Designing a minibinder against thioredoxin-like protein 4B

How can a small protein cover a patch of oily side chains while accommodating the charges and backbone groups around it? This site on thioredoxin-like protein 4B from Mesangiospermae poses that problem: its helices and strands present phenylalanines and aliphatic residues alongside lysines and aspartates. Every structure and outcome below is a computed prediction, with nothing measured in a laboratory.

Target sequence: MSYTEETLTEKREVNSIIRDTLDKVLVLRFGRSSDPVCLQLDDILAKSARDVSKFARVALADIDSEDVQVYVKYFDITLIPSTIFFFNAHHMKMDSGYV

Starting binder, 78 residues: MNLEQIQGSFPKEVVKRFLKEKYGFSDEQIEKFEKEFLEIEEKAETAEEKEEELAKLDEKFGVENLGSFFMLLYALSA

In silico complex, binder last:
């Protein structure tokens, strides 16, 4: 069993992880696991996840899901992969990572 | 593929709030950690040397794996 990121396809899942990740930075990657650039990013995230687990929780939002498209529109995601950072439901628009 | 194609940049304000709230760091301490982290990244010649220097930096600030967290953050922003 290895440390792996969660893949999110439902609005409920995304809402819950943002709401419930209070003691860490949530690193939310929007993209497709089948996309070559996303595969490279996802590999970096997977290799780092164990070492950074005290600081960050990593999750993958699948943009091919209709539920996830709500967040794609809300965060104005125009390129994949995109990464959004949350801390303590202070879902500030990320100061330097917004697209 | 290089990491420069990955959308997003290092969101310093989110990370600073996290470190202040959960680890009690000041702005000055965070900036000092980041500066020393970047010096290690620039000067280290091998992966082994980098790991050793980052472990020393983590110990200096009293938080294990903080260097690895910064490695991830900069990898995502490159």
């Amino acid at each position: 069993m290895s440390y792996t990121e969660e893949t999110l396809t439902e609005k409920r899942e995304v809402n819950s992880i943002i709401r419930d990740t209070l003691d860490k930075v949530l690193v939310l990657r929007f993209g497709r696991s089948s996309d070559p650039v996303c595969l490279q990013l996802d590999d970096i995230l997977a290799k780092s996840a164990r070492d950074v687990s005290k600081f960050a929780r990593v999750a993958l939002a699948d943009i091919d899901s209709e539920d996830v498209q709500v967040y794609v529109k809300y965060f104005d995601i125009t390129l994949i992969p995109s990464t959004i950072f949350f801390f303590n439901a202070h879902h500030m628009k990320m100061d330097s990572g917004y697209v | 593929m290089n990491l420069e194609q990955i959308q997003g940049s290092f969101p310093k304000e989110v990370v600073k709030r996290f470190l202040k709230e959960k680890y009690g760091f000041s702005d000055e301490q965070i900036e000092k950690f980041e500066k020393e982290f970047l010096e290690i990244e620039e000067k280290a010649e091998t992966a082994e040397e980098k790991e050793e220097e980052l472990a020393k930096l983590d110990e200096k600030f009293g938080v294990e794996n903080l260097g690895s967290f910064f490695m991830l953050l900069y990898a995502l922003s490159a």

Each mutant is made from the best design so far, called the reference, and compared with it. Its edits are carried forward only if it becomes the new reference. Edited residues always belong to the binder.

1. Q: Loop residue Gly8 has no steady target contact, and Ala75 in helix 4 grazes target Ile44. Is Gly8→Leu/Ala75→Val predicted to weaken or strengthen the binder's grip? A: Neither; the predicted grip is essentially unchanged. The pose shifts, Val75 rests against Ile44 and binder Phe10 reaches target Phe85, while Leu8 finds no partner. Extra nonpolar contact evidently need not bring a gain.

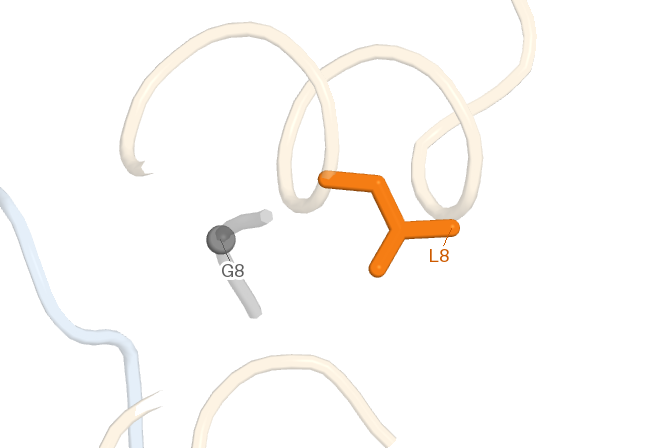
Gly8→Leu, with the old side chain in gray and the new in orange; target residues are blue in close-ups, but none is near enough to appear here. Dashes in these pictures mark polar contacts in a single prediction; only those that persist from model to model count as bonds in the text.

2. Q: Loop residue Gln7 has no lasting contact. In helix 4, Leu66 lies against target Phe55, and Leu72 against target Ser48 and Val52. Does Gln7→Leu/Leu66→Val/Leu72→Gly weaken or strengthen the modelled association? A: It weakens it greatly, and no reliable pose emerges. Shortening both leucines probably removes nonpolar packing, and glycine may also loosen the helix.

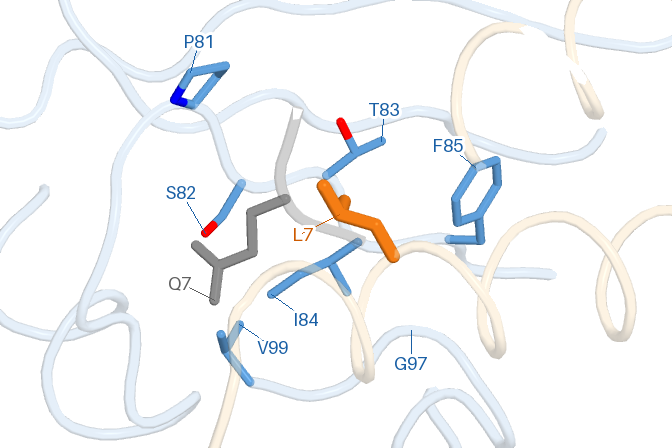
Gln7→Leu beside target Ser82, Thr83, Ile84 and Phe85.

3. Q: Loop residue Gln5 makes no steady contact, and Glu21 in helix 1 leans on target Phe87. How is Gln5→Asn/Glu21→Lys expected to compare with the reference? A: It probably outperforms it, and becomes the new reference. In a shifted pose, Asn5 meets target Ile84 and hydrogen-bonds to the backbone of target Phe75, while Lys21 stays on Phe87. Binder Lys22 gains hydrogen bonds to the backbone of target Asp23 and Lys54, and binder Asn65 reaches target Phe55. These added anchors may explain the gain, though neither edit can be credited alone.

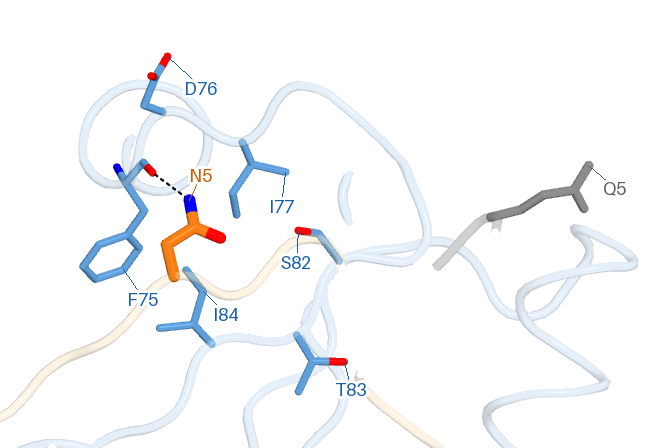
Gln5→Asn near target Phe75, Asp76 and Ile84.

4. Q: Tyr23 in helix 1 touches target Phe55, and Phe69 in helix 4 covers target Val25, Val52 and Phe55. Would Tyr23→Gln/Phe69→His loosen or tighten the predicted grip? A: It would loosen it severely, leaving no dependable pose. Two large rings give way to more polar side chains, which likely suit this oily patch poorly.

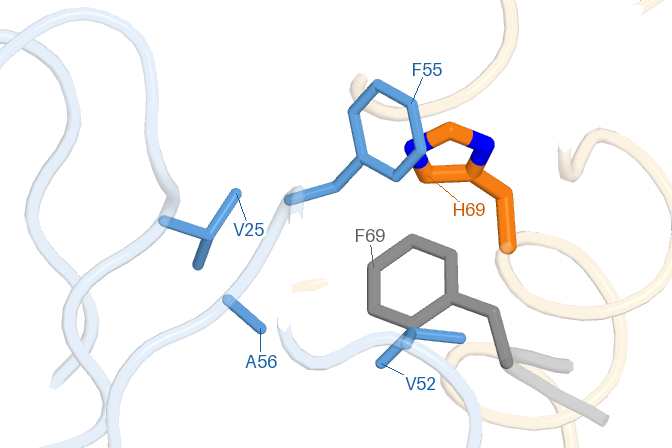
Phe69→His among target Val25, Val52, Phe55 and Ala56.

5. Q: Phe18 in helix 1 nestles among target Lys24, Val25, Phe55 and Phe87, and Leu66 contacts Phe55. Does Phe18→Tyr/Leu66→Met weaken or strengthen the computed association? A: It weakens it greatly. Both residues keep their partners, and Tyr18 adds a hydrogen bond to the backbone of target Lys54. However, the pose shifts, and despite a new salt bridge from binder Glu64 to Lys54, hydrogen bonds to target Ser82 and Asp23 disappear. Accommodating the hydroxyl or the methionine may cost more than the new bonds return.

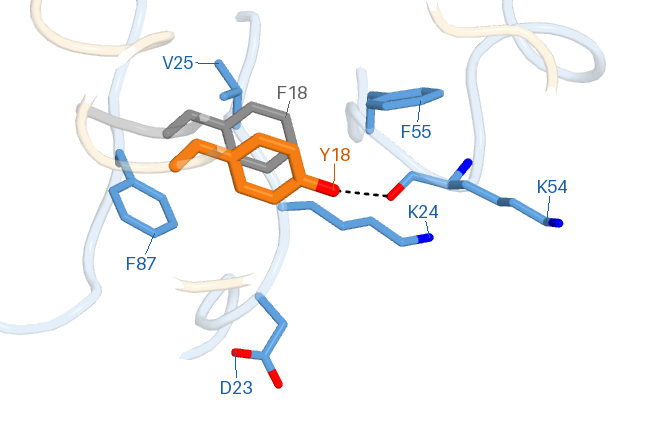
Phe18→Tyr with target Lys24, Val25, Lys54, Phe55 and Phe87.

6. Q: Lys22 in helix 1 hydrogen-bonds to the backbone of target Asp23 and Lys54, while Met71 in helix 4 has no steady contact. How should Lys22→Gln/Met71→Arg fare against the reference? A: It probably matches it, so the reference stays. Gln22 lies against target Asp23 and Phe87, Arg71 makes no lasting contact, and binder Arg17 reaches target Met92. The lysine's hydrogen bonds seem replaceable by packing.

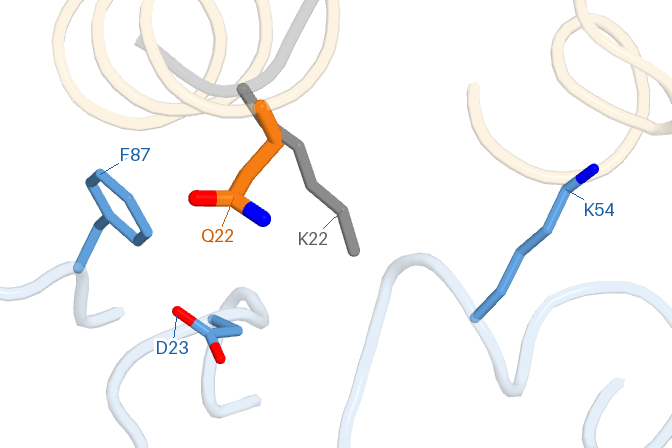
Lys22→Gln near target Asp23, Lys54 and Phe87.

7. Q: Arg17 in helix 1 rests on target Phe87, and Leu66 on target Phe55. What does Arg17→Leu/Leu66→Tyr do to the predicted grip? A: It weakens it drastically, and no convincing pose is found. Tyrosine may fit poorly where leucine sat, or leucine may lack the arginine's reach along Phe87.

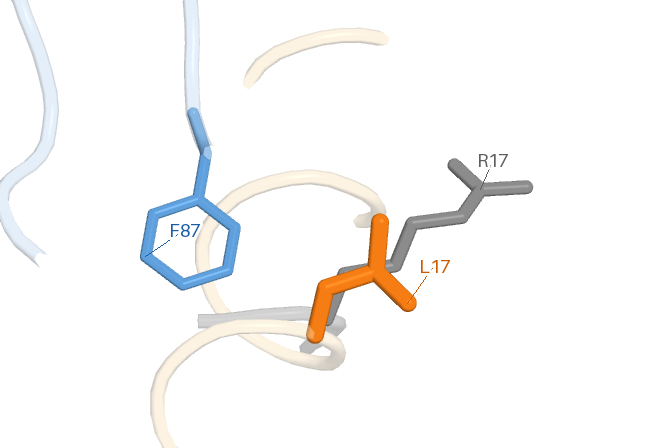
Arg17→Leu beside target Phe87.

8. Q: In the opening loop, Asn2 brushes target Phe86 through Ala89, and Glu4 brushes target Ile84 and Phe85. Tyr23 sits against target Phe55. Does Asn2→Ser/Glu4→Lys/Tyr23→Glu weaken or strengthen the modelled association? A: It weakens it. The pose moves, Ser2 has no steady partner, Lys4 only grazes target Asp76, and Glu23 scarcely reaches Phe55. Binder Lys22 also loses both hydrogen bonds to the target backbone. A carboxylate is probably a poor substitute for a ring beside Phe55.

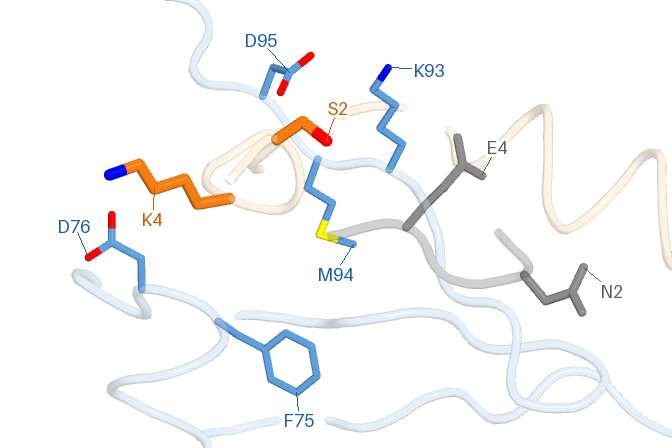
Asn2→Ser/Glu4→Lys with target Phe75, Asp76, Lys93, Met94 and Asp95.

9. Q: Along helix 1, Val14 touches target Val25 and Phe85, Arg17 touches target Phe87, and Phe18 spans target Lys24, Val25, Phe55 and Phe87. How is Val14→Ala/Arg17→Thr/Phe18→Met expected to compare? A: It probably underperforms the reference. In a shifted pose all three meet Phe87, and Met18 also meets target Asp23 and Phe55, but none reaches Val25 or Phe85. The slimmer helix face likely fills the site less well.

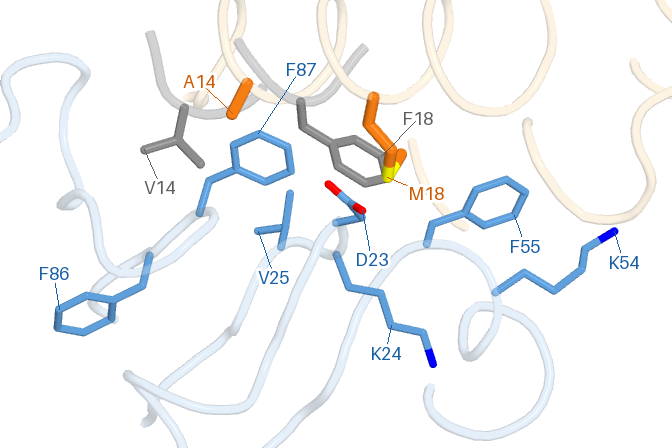
Phe18→Met/Val14→Ala near target Asp23, Val25, Phe55 and Phe87.

10. Q: Loop residue Ile6 lies on target Phe85, Phe18 sits between target Phe55 and Phe87, and Lys22 bonds to the backbone of target Asp23 and Lys54. Does Ile6→Tyr/Phe18→Met/Lys22→Phe loosen or tighten the predicted grip? A: It loosens it sharply. The pose changes, Tyr6 merely skims target Thr83, and Met18 keeps both phenylalanines but loses target Lys24 and Val25. Phe22 contacts Asp23 and Phe87, but its ring cannot make the lysine's hydrogen bonds. Losses at several anchors probably add up.

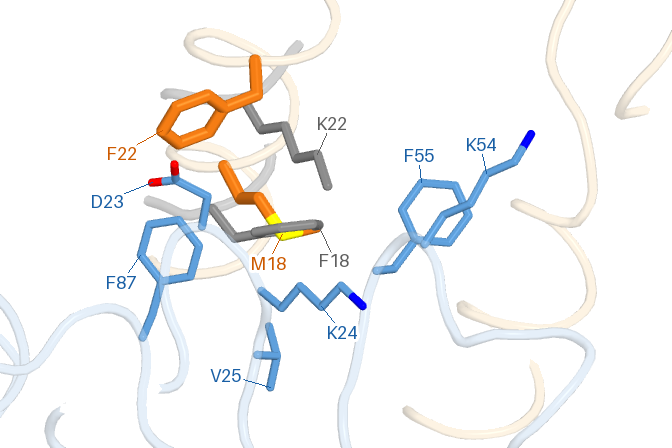
Phe18→Met/Lys22→Phe with target Asp23, Lys54, Phe55 and Phe87.

11. Q: Loop residue Leu3 contacts target Phe75 and Phe86, loop residue Glu64 bonds through its backbone to target Lys54, and Leu66 meets target Phe55. Does Leu3→Ala/Glu64→Leu/Leu66→Val weaken or strengthen the computed association? A: It weakens it greatly. Ala3 retains only Phe86, Leu64 loses the hydrogen bond and hardly touches the target, and Val66 stays on Phe55. Smaller side chains likely cover the target's rings less fully, and valine is less suited to a helix.

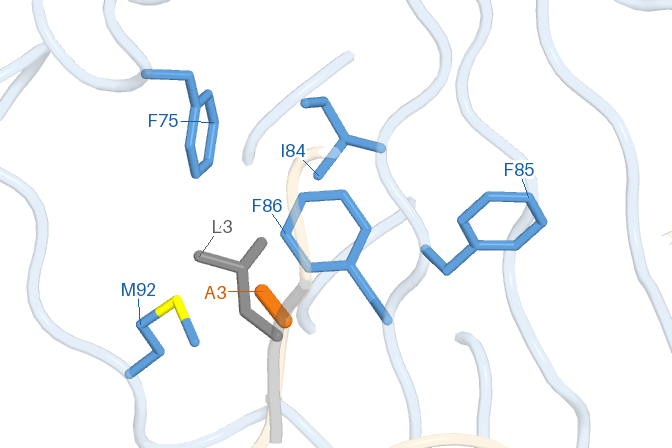
Leu3→Ala near target Phe75, Phe86 and Met92.

12. Q: Ile6 rests on target Phe85, Phe18 on target Lys24, Val25, Phe55 and Phe87, and Glu64's backbone bonds to target Lys54. How should Ile6→Phe/Phe18→Met/Glu64→Asp fare? A: It probably falls short of the reference. As the pose shifts, Phe6 loses steady contact and Met18 loses Lys24. Asp64 keeps the backbone bond, and binder Lys21 gains a salt bridge to target Asp23. That charge pair apparently cannot repay the lost packing.

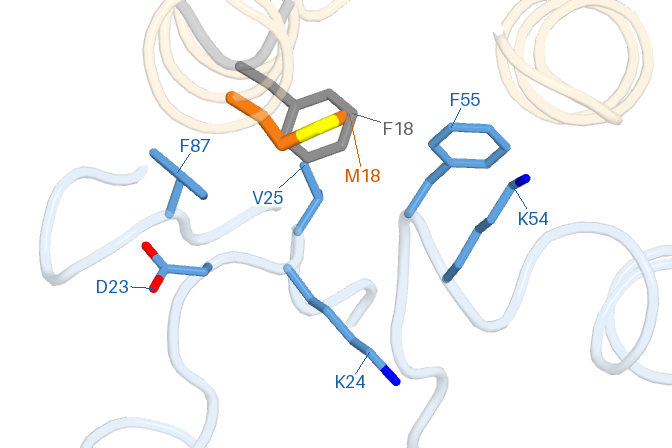
Phe18→Met among target Lys24, Val25, Phe55 and Phe87.

13. Q: Phe18 and Phe69, on separate helices, both contact target Val25 and Phe55. Does Phe18→Leu/Phe69→Ile weaken or strengthen the predicted grip? A: It weakens it severely, with no trustworthy pose. Both replacements are hydrophobic, which suggests that the size and flat shape of one or both rings matter too.

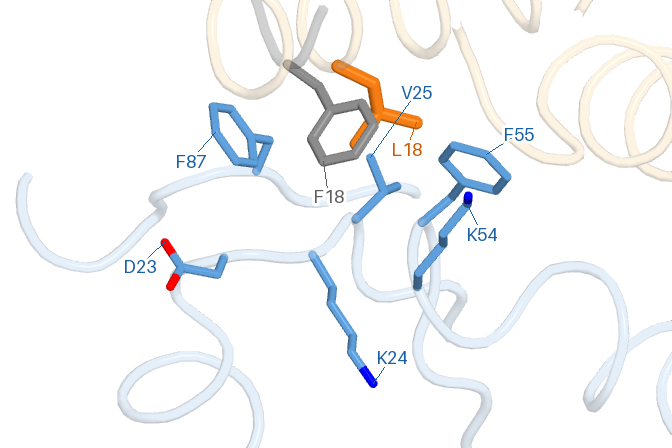
Phe18→Leu with target Lys24, Val25, Phe55 and Phe87.

14. Q: Gln7 hydrogen-bonds to target Ser82 in the reference, Arg17 leans on target Phe87, and Ala75 grazes target Ile44. Does Gln7→Phe/Arg17→Ser/Ala75→Gln weaken or strengthen the modelled association? A: It weakens it greatly. Gln75 settles against Ile44 in a shifted pose, but Phe7 has no steady partner and Ser17 hardly reaches Phe87. Binder Phe69 also loses target Val25. Giving up the amide's hydrogen bond and the arginine's length plausibly contributes.

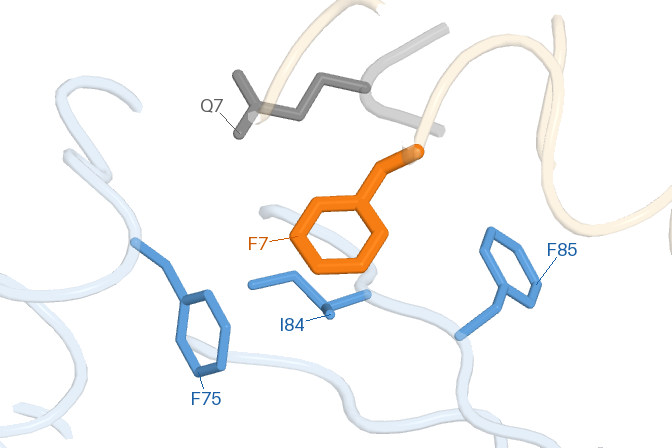
Gln7→Phe near target Phe75, Ile84 and Phe85.

15. Q: Lys22 bonds to the backbone of target Asp23 and Lys54, while Phe33 in helix 2 and Met71 have no steady target contact. How is Lys22→Gln/Phe33→Tyr/Met71→Arg expected to compare? A: It probably outperforms the reference, and takes its place. Gln22 lies against target Asp23 and Phe87, while Tyr33 and Arg71 stay off the interface. Only Phe33→Tyr separates this from mutant 6, so it appears to make the difference in this background. The contacts do not explain why; an effect on the binder's own fold is possible.

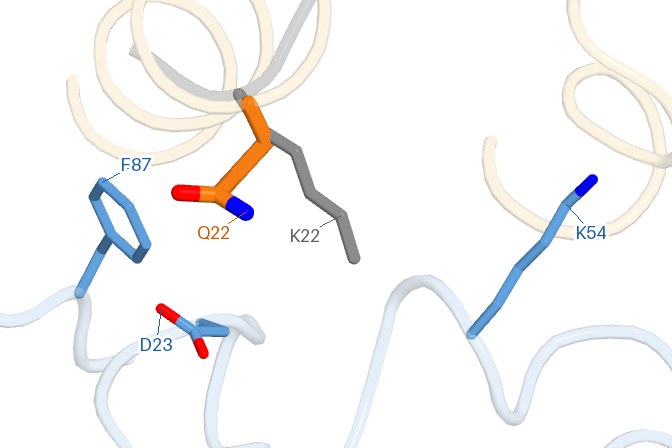
Lys22→Gln beside target Asp23, Lys54 and Phe87.

16. Q: Loop residue Asn65 touches target Phe55, Phe69 covers target Val25, Phe55 and Ala56, and Leu72 meets target Ser48 and Val52. Would Asn65→Ser/Phe69→Lys/Leu72→Met loosen or tighten the predicted grip? A: It would loosen it drastically, leaving no credible pose. A charge in place of the ring at 69 is a likely cause, since these nonpolar neighbors cannot compensate for burying it.

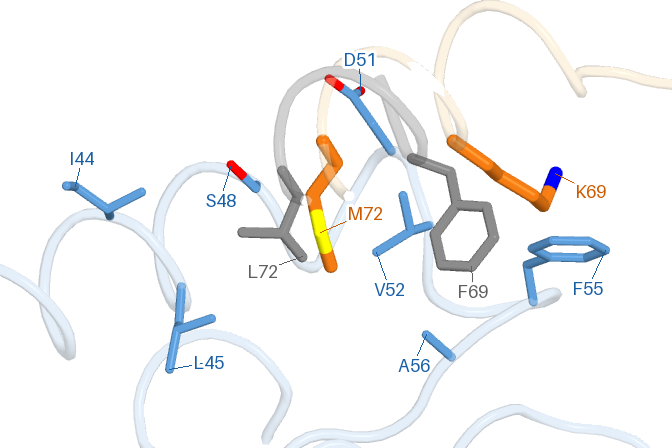
Phe69→Lys/Leu72→Met with target Ser48, Val52, Phe55 and Ala56.

17. Q: Gln7 hydrogen-bonds to target Ser82, and Phe18 spans target Lys24, Val25, Phe55 and Phe87. Does Gln7→Asn/Phe18→Thr weaken or strengthen the computed association? A: It weakens it greatly. Asn7 has no lasting contact, Thr18 retains only Phe55, and helix 1 meets target Met92 in a shifted pose. Both side chains may be too short for their former roles.

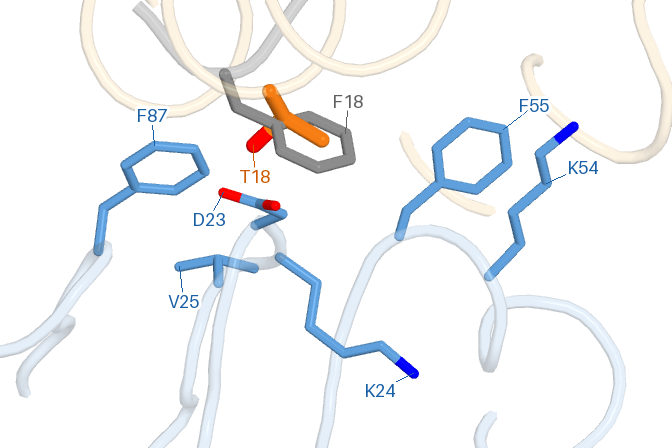
Phe18→Thr among target Lys24, Val25, Phe55 and Phe87.

18. Q: Glu4 skims target Thr83 through Phe85, and Leu73 in helix 4 lies on Phe85. How should Glu4→Leu/Leu73→Gln fare against the reference? A: It probably underperforms it. Leu4 finds no partner and Gln73 stays on Phe85, but the pose shifts, and binder Leu3 and Ile6 leave target Phe86 and Phe85 respectively. An amide may suit that aromatic surface less well than leucine.

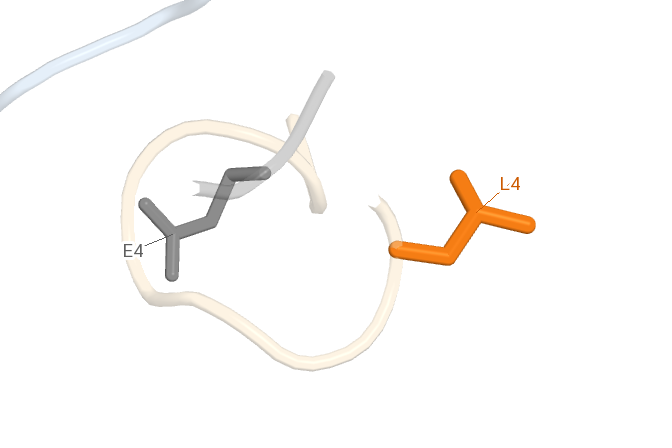
Glu4→Leu, with no target residue near enough to be drawn.

19. Q: Loop residue Pro11 rests on target Phe85, and Ala75 grazes target Ile44. Does Pro11→Tyr/Ala75→Trp weaken or strengthen the predicted grip? A: It weakens it. Tyr11 keeps Phe85, and Trp75 reaches target Leu41 and Ile44, yet the pose moves and binder Leu3 and Ile6 lose their hold on target Phe86 and Phe85. The added bulk, or the loss of proline's rigidity, may displace the opening loop.

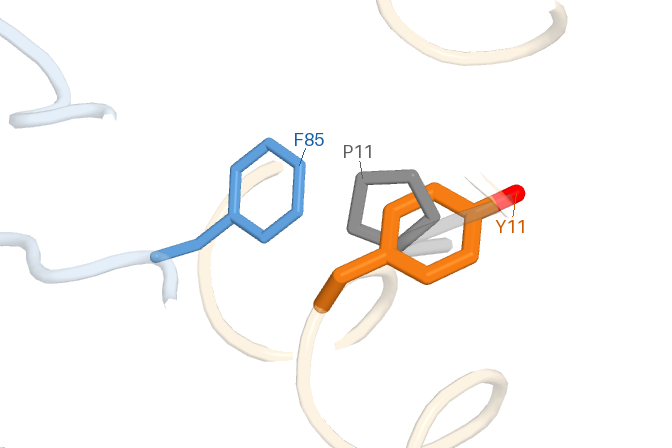
Pro11→Tyr beside target Phe85.

The best design overall is mutant 15, which carries Gln5→Asn/Glu21→Lys/Lys22→Gln/Phe33→Tyr/Met71→Arg. It is predicted to improve on the start, and its interface is modelled with confidence.

Final binder: MNLENIQGSFPKEVVKRFLKKQYGFSDEQIEKYEKEFLEIEEKAETAEEKEEELAKLDEKFGVENLGSFFRLLYALSA

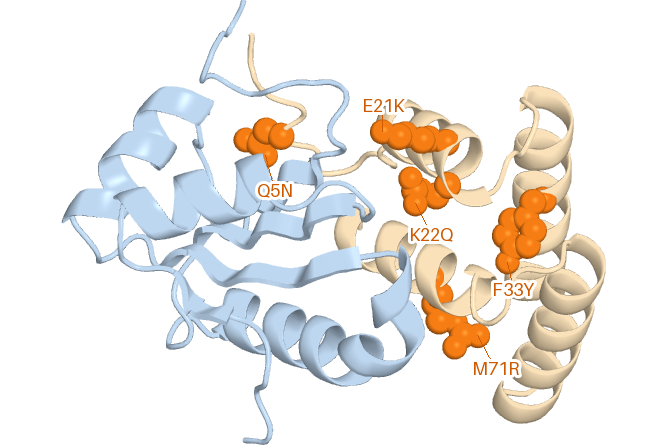
The final complex, with the target pale blue, the binder pale orange and side chains that differ from the start as orange spheres.

What does this target want from a binder? The predictions favor close nonpolar packing around target Val25, Phe55, Phe85 and Phe87. They favor phenylalanine at binder positions 18 and 69, leucine at 66 and tyrosine at 23, all against Phe55. Binder leucines 72, 73 and 76 extend the packing over target Val52, Phe85, Leu41 and Leu45. Every mutant that alters 18, 23, 66, 69, 72 or 73 fares worse, though always with other edits present.

At the edges, the predictions favor binder Leu3, Ile6, Pro11 and Val14 against the target's strand around Phe85, Asn5 against target Ile84, Gln7 bonding to target Ser82, and the long Arg17 along target Phe87. Binder position 22 accepts lysine or glutamine, and tyrosine is favored at 33 in the final background. They disfavor shrinking the central side chains, introducing charge or polar groups into the oily patch, and adding bulk or hydrogen bonds at the expense of the existing fit.